# Fitting a minibinder to an ANR family transcriptional regulator

The surface this binder covers runs across a group of target helices, along an extended loop and onto a largely hydrophobic helix near the C-terminus. The target is an ANR family transcriptional regulator from Pasteurellaceae, and the 94-residue minibinder meets it with strands, loops and a helix. All structures and binding changes here are a computer model's predictions, not laboratory observations.

Target sequence: MKTLLRVYLEQADNAAQHEREEKFSIAATKWRSAFHIAPNEKERDWTFACAEYCFKRAIENGQIAIKKTRQLDFQQFMESENA

Starting binder: MGDVEGYIEEDGFVVTIIRDEEGRETIVLEAPGDEYGLFIEVVFDEERGEWRVTLWQQSREIQTVTVRSREDLEKAIRFMKLVHQVAVEELESQ

Each step mutates the baseline, meaning the best design so far, and is compared with it. Residues belong to the binder unless marked as the target's.

## G37A

What happens when loop residue G37, which only grazes target T29, becomes alanine?

Predicted affinity is higher, and G37A enters the baseline. A37 makes a backbone hydrogen bond to target T29 and rests against target F55, while D34 and E30 gain hydrogen bonds to target T29 and S33, respectively. The methyl group probably adds packing and steadies the loop.

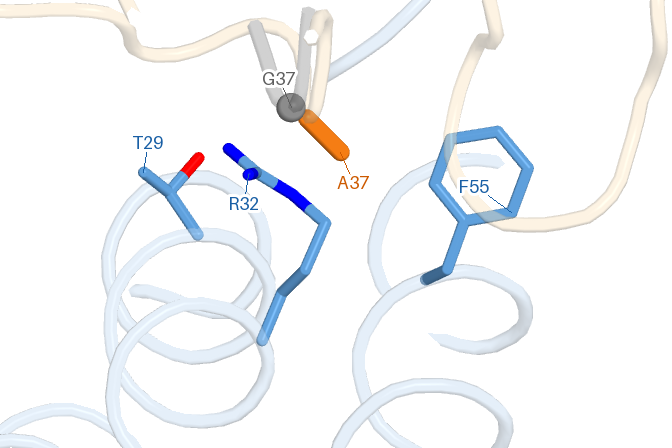
G37A beside target T29, R32 and F55, with the old side chain in gray, the new in orange and target residues in blue. In every panel, a dashed line is a polar contact in that particular model; a bond that most other predictions lack is treated as absent in the text.

## T66S

Strand residue T66 brushes target F74, so what does trimming it to serine do?

The mutation is predicted to be tolerated but is not kept. S66 has the same faint contact, suggesting that the methyl group contributes little.

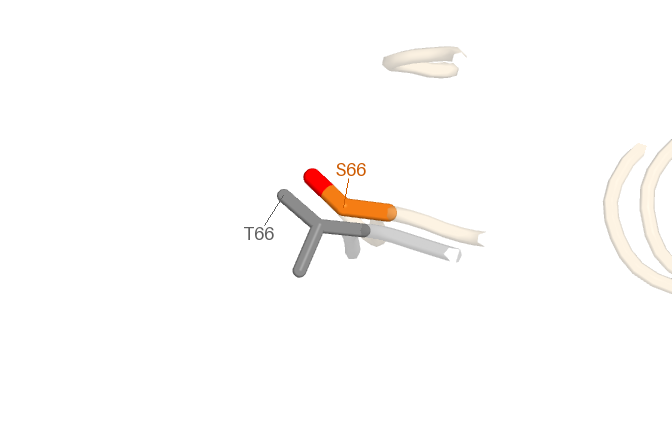
T66S, with no target residue near enough to draw.

## A87V

How does valine fare in place of A87, a helix residue just within reach of target T69?

It scores about level with the baseline, so alanine stays. V87 sits against target T69, but E90 loses its hydrogen bond to the backbone of target R70, perhaps an even trade.

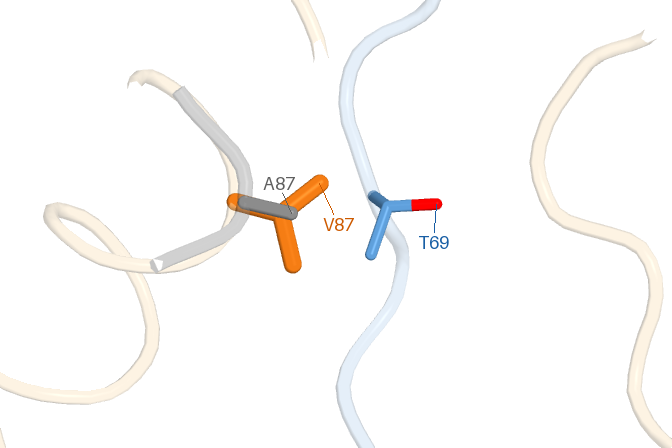
A87V beside target T69.

## E90D

Helix residue E90 lies against target T69 and hydrogen-bonds to the backbone of target R70. What if it is shortened to aspartate?

E90D outperforms the baseline in silico and is kept. D90 retains those contacts, adding packing and a salt bridge with target R70 and a backbone hydrogen bond to target K67. E89 also pairs with target R70, and A87 and L91 settle against target T69. The shorter acid may let the helix lie closer to this basic loop.

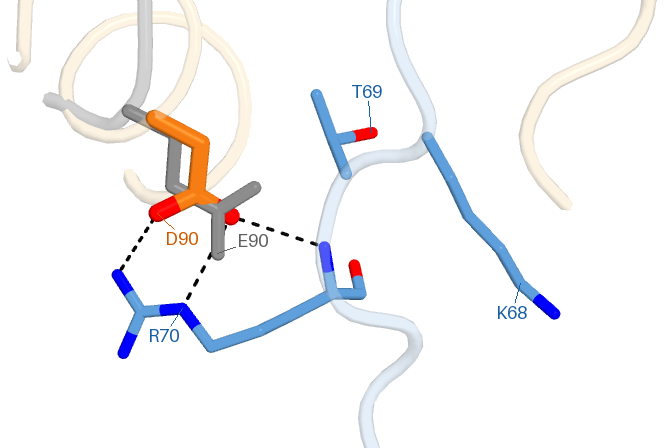
E90D with target K68, T69 and R70.

## E30R + E35P + V86E

Strand residue E30 hydrogen-bonds to target S33, loop residue E35 touches target I26, and helix residue V86 leans on target R70 and L72. What do arginine, proline and glutamate do in their places?

Predicted affinity is far lower, and the set is dropped. R30 still bonds to target S33, and P35 makes a backbone hydrogen bond to target S25. E86 stays against target L72 and forms a salt bridge with target R70, which loses its pairing with E89 and its packing with D90. Competition for that arginine, charge reversal at position 30 or a stiffened loop could each be responsible.

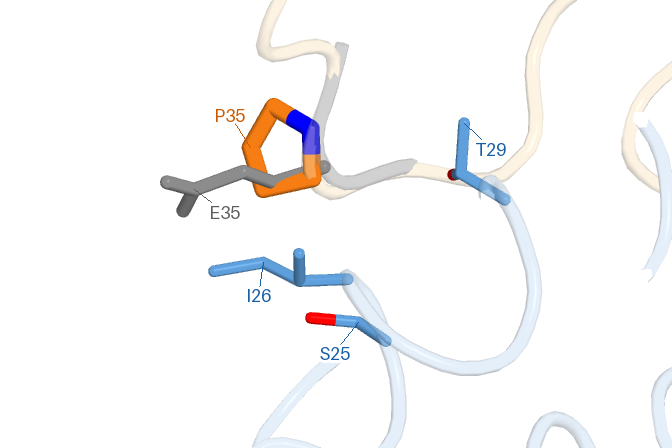
E35P with target S25, I26 and T29.

## Y36A + F39V + A87V

Loop residue Y36 skims target T29, F55 and I64, strand residue F39 lies on target R32 and H36, and A87 meets target T69. What if both aromatics shrink while the alanine grows?

The combination scores below the baseline and is discarded. A36 only grazes target I64, V39 scarcely reaches target R32 and H36, and V87 keeps its contact. Since A87V made little difference earlier, the missing rings are the likelier cause.

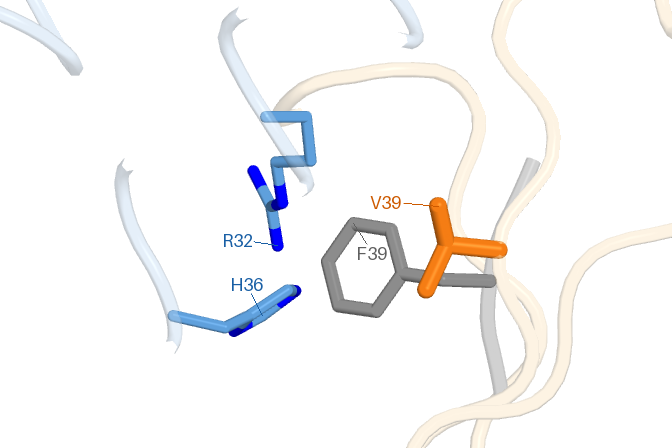
F39V with target R32 and H36.

## E30F

What comes of replacing E30, the hydrogen-bond partner of target S33, with phenylalanine?

The change is predicted to be damaging, so glutamate remains. F30 presses against target S33 without a hydrogen bond, and D34 loses a hydrogen bond to target T29. A nonpolar ring seems a poor match for the serine hydroxyl.

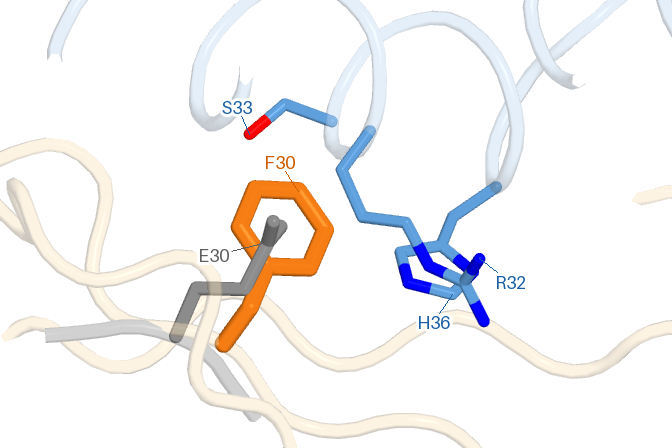
E30F with target R32, S33 and H36.

## L91V + S93T

At the helix's end, L91 contacts target A65 and T69, and nearby S93 makes a backbone hydrogen bond to target K67. How do valine and threonine compare?

The pair underperforms in silico and is left behind. V91 hardly reaches target A65, T93 has no steady contact, and A87 and D90 lose packing on the target loop. Leucine's reach may help seat this end, and β-branched residues generally suit helices less well.

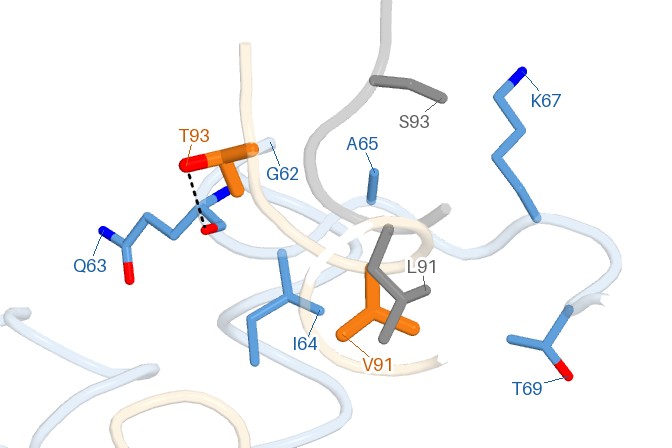
L91V + S93T near target residues including A65, K67 and T69.

## G6E + A37G + D90E

Strand residue G6 has no steady partner, A37 engages target T29 and F55, and D90 holds target K67, T69 and R70. What follows from placing glutamate at position 6 and reverting the other two?

This design scores far below the baseline, which stands. G37 only brushes target T29 and R32, and E30 and D34 lose hydrogen bonds. E90 keeps the salt bridge to target R70 but not the packing, hinting that fit matters beyond charge. Undoing two earlier gains probably explains the fall, though G6E may contribute.

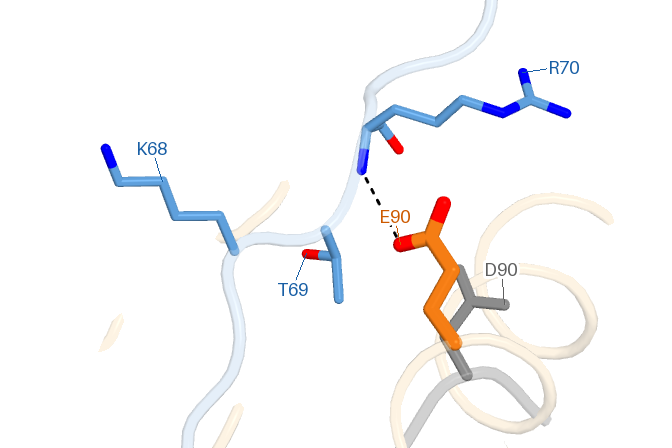
D90E with target K68, T69 and R70.

## I62L

Strand residue I62 makes a backbone hydrogen bond to target Q71. What does switching to leucine do?

Predicted affinity hardly moves, and isoleucine stays. L62 makes the same bond, which presumably depends little on side-chain branching.

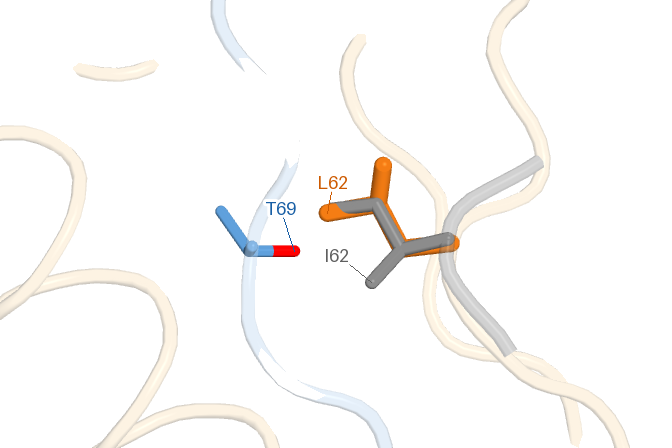
I62L beside target T69.

## F79L

Helix residue F79 nestles among target L72, D73, F74 and F77. How does leucine fare there?

F79L is predicted to be severely damaging and is rejected. L79 still meets target L72, F74 and F77 but loses target D73, and V86 slips off target L72. This aromatic patch seems to need a broad ring, with hydrophobicity alone falling short.

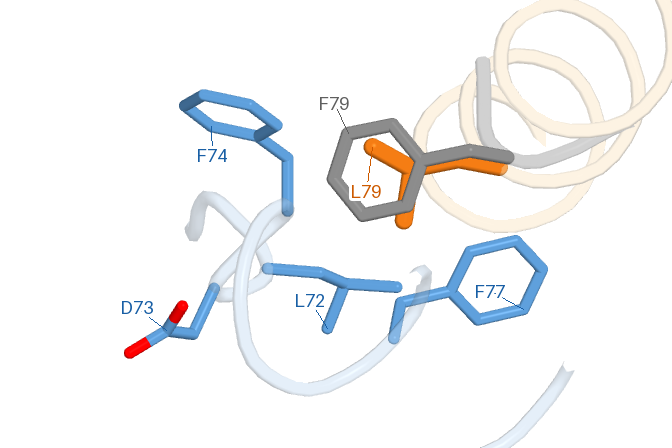
F79L with target L72, D73, F74 and F77.

## V4P + S59T

Strand residue V4 touches target L4, and loop residue S59 hydrogen-bonds to target E52. What happens with proline and threonine in their places?

The pair is predicted to be advantageous and joins the baseline. P4 has no steady contact in this model, while T59 trades the hydrogen bond for packing against target F48. Threonine's methyl group may suit that ring, or proline may stiffen the N-terminus, but the step cannot separate them.

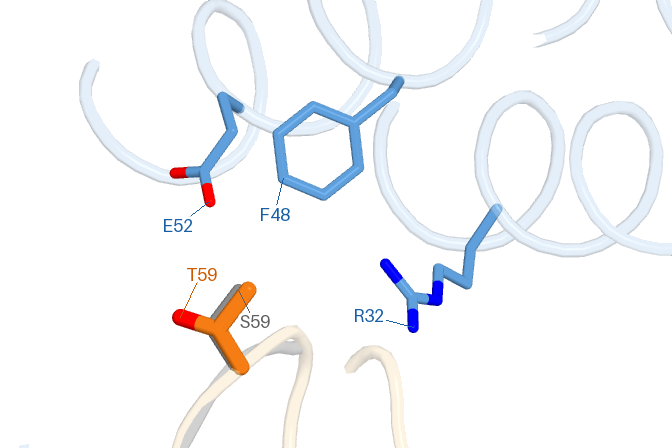
S59T with target R32, F48 and E52.

## E5V

Strand residue E5 makes no lasting target contact. What is the effect of valine here?

It scores much like the baseline and is not adopted at this step. V5 finds no steady partner either, which probably explains the result.

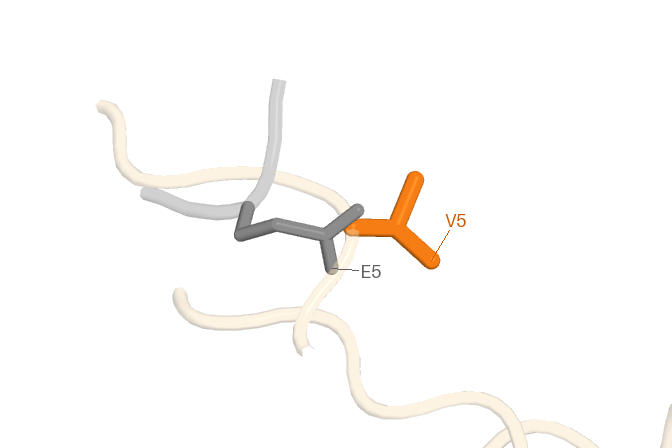
E5V, with the old binder laid onto the new pose and no target residue near enough to draw.

## I62L + T66S

I62 bonds through the backbone to target Q71, and T66 grazes target F74. What if leucine and serine arrive together?

The pair is predicted to be tolerated, leaving the baseline unchanged. Both contacts persist, as they do with each mutation alone.

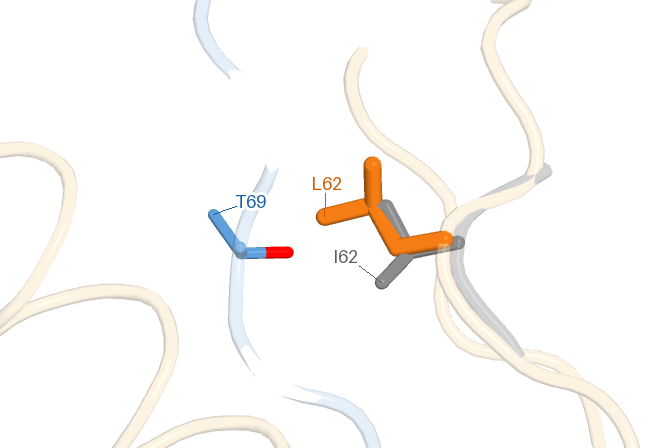
I62L next to target T69.

## E35D + S93T

E35 rests on target I26, and S93 has its backbone hydrogen bond to target K67. How do aspartate and threonine perform?

Predicted affinity is about the same, and neither is kept. D35 still meets target I26 and adds a backbone hydrogen bond to target S25, while T93 merely brushes target K67. This points toward L91V as the cause of the earlier loss, unless E35D masks a cost of S93T.

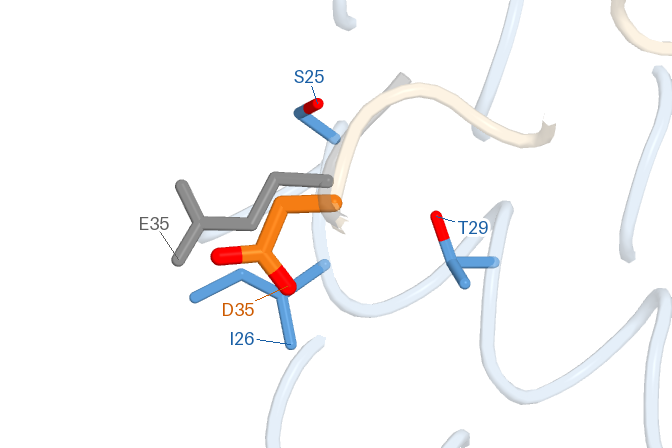
E35D with target S25, I26 and T29.

## E5V + F13W + T16I

In the first two strands, E5 and F13 lack steady target contacts, and T16 just reaches target I37. What do valine, tryptophan and isoleucine bring?

The design outperforms the baseline in silico by a wide margin, and all three mutations are carried forward. I16 fits against target I37, while V5 and W13 have no steady partners. M1 now meets target F35, Y7 meets target L4, and D3 forms a salt bridge with target R44, although I18 loosens from target H36. Hydrophobic packing by I16 plausibly seats this edge of the sheet, but indirect help from the other mutations cannot be excluded.

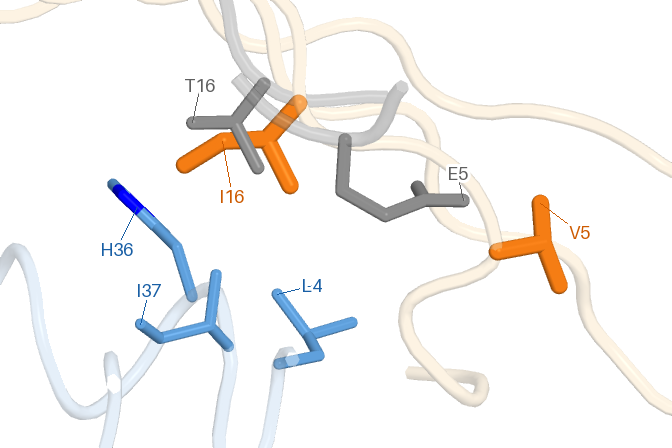
T16I + E5V with target L4, H36 and I37.

## I18V + Y36W + R60E

Strand residues I18 and R60 lightly touch the target, the first at H36 and the second at I66 and K67, while Y36 makes a backbone hydrogen bond to target T29. What results from a smaller residue at 18, a larger ring at 36 and a reversed charge at 60?

The set scores about even with the baseline and is not retained. V18 remains marginal, and W36 keeps the backbone bond while reaching target I64. E60 has no steady contact, and D90 loses its bond to target K67. Small gains and losses may cancel.

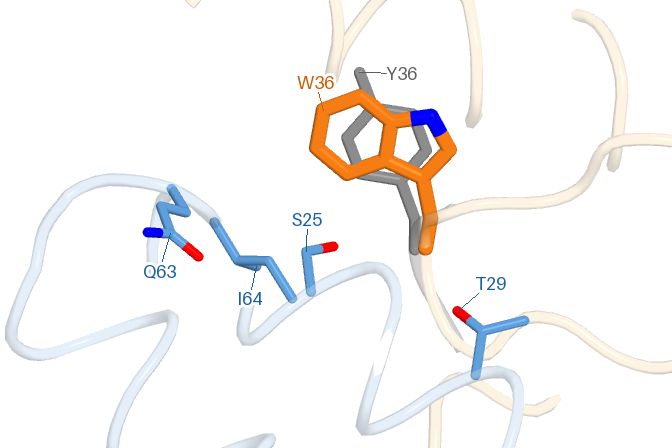
Y36W with target S25, T29, Q63 and I64.

## V4P + E5V + F13W + T16I + G37A + S59T + E90D

The best design overall carries these mutations, and its predicted affinity is far higher than the starting binder's. Its interface is modelled with confidence, and in it P4 lies against target L4, I37 and A38.

Final binder: MGDPVGYIEEDGWVVIIIRDEEGRETIVLEAPGDEYALFIEVVFDEERGEWRVTLWQQTREIQTVTVRSREDLEKAIRFMKLVHQVAVEDLESQ

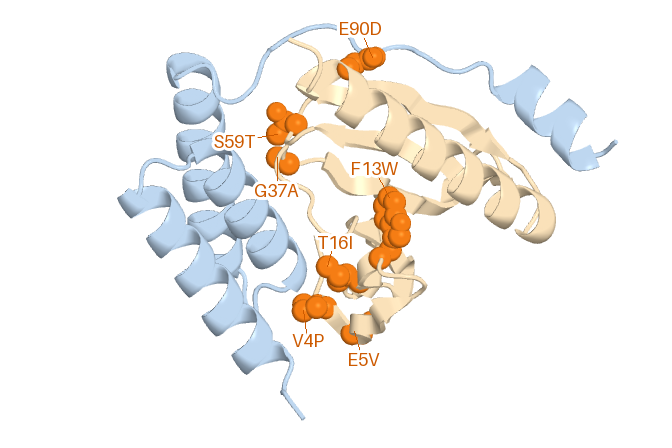
The final complex, with the target in pale blue, the binder in pale orange and side chains that differ from the start as orange spheres.

What does this target want from a binder?

Along the binder's helix, the predictions favor phenylalanine at 79 against target L72, F74 and F77, a short acid at 90 beside target R70, and probably leucine at 91 against target T69. Across the sheet and loops, they favor alanine over glycine at 37, near target T29 and F55, and a hydrogen-bonding glutamate at 30, facing target S33. With less certainty, because these were changed only in combinations, they favor isoleucine at 16 against target I37, an aromatic at 39 over target R32 and H36, and threonine at 59 together with proline at 4.

Conservative swaps at 62, 66 and 87 make little predicted difference. The predictions argue against shrinking F79, placing a nonpolar ring at 30, lengthening the acid at 90, or combining E30R + E35P + V86E.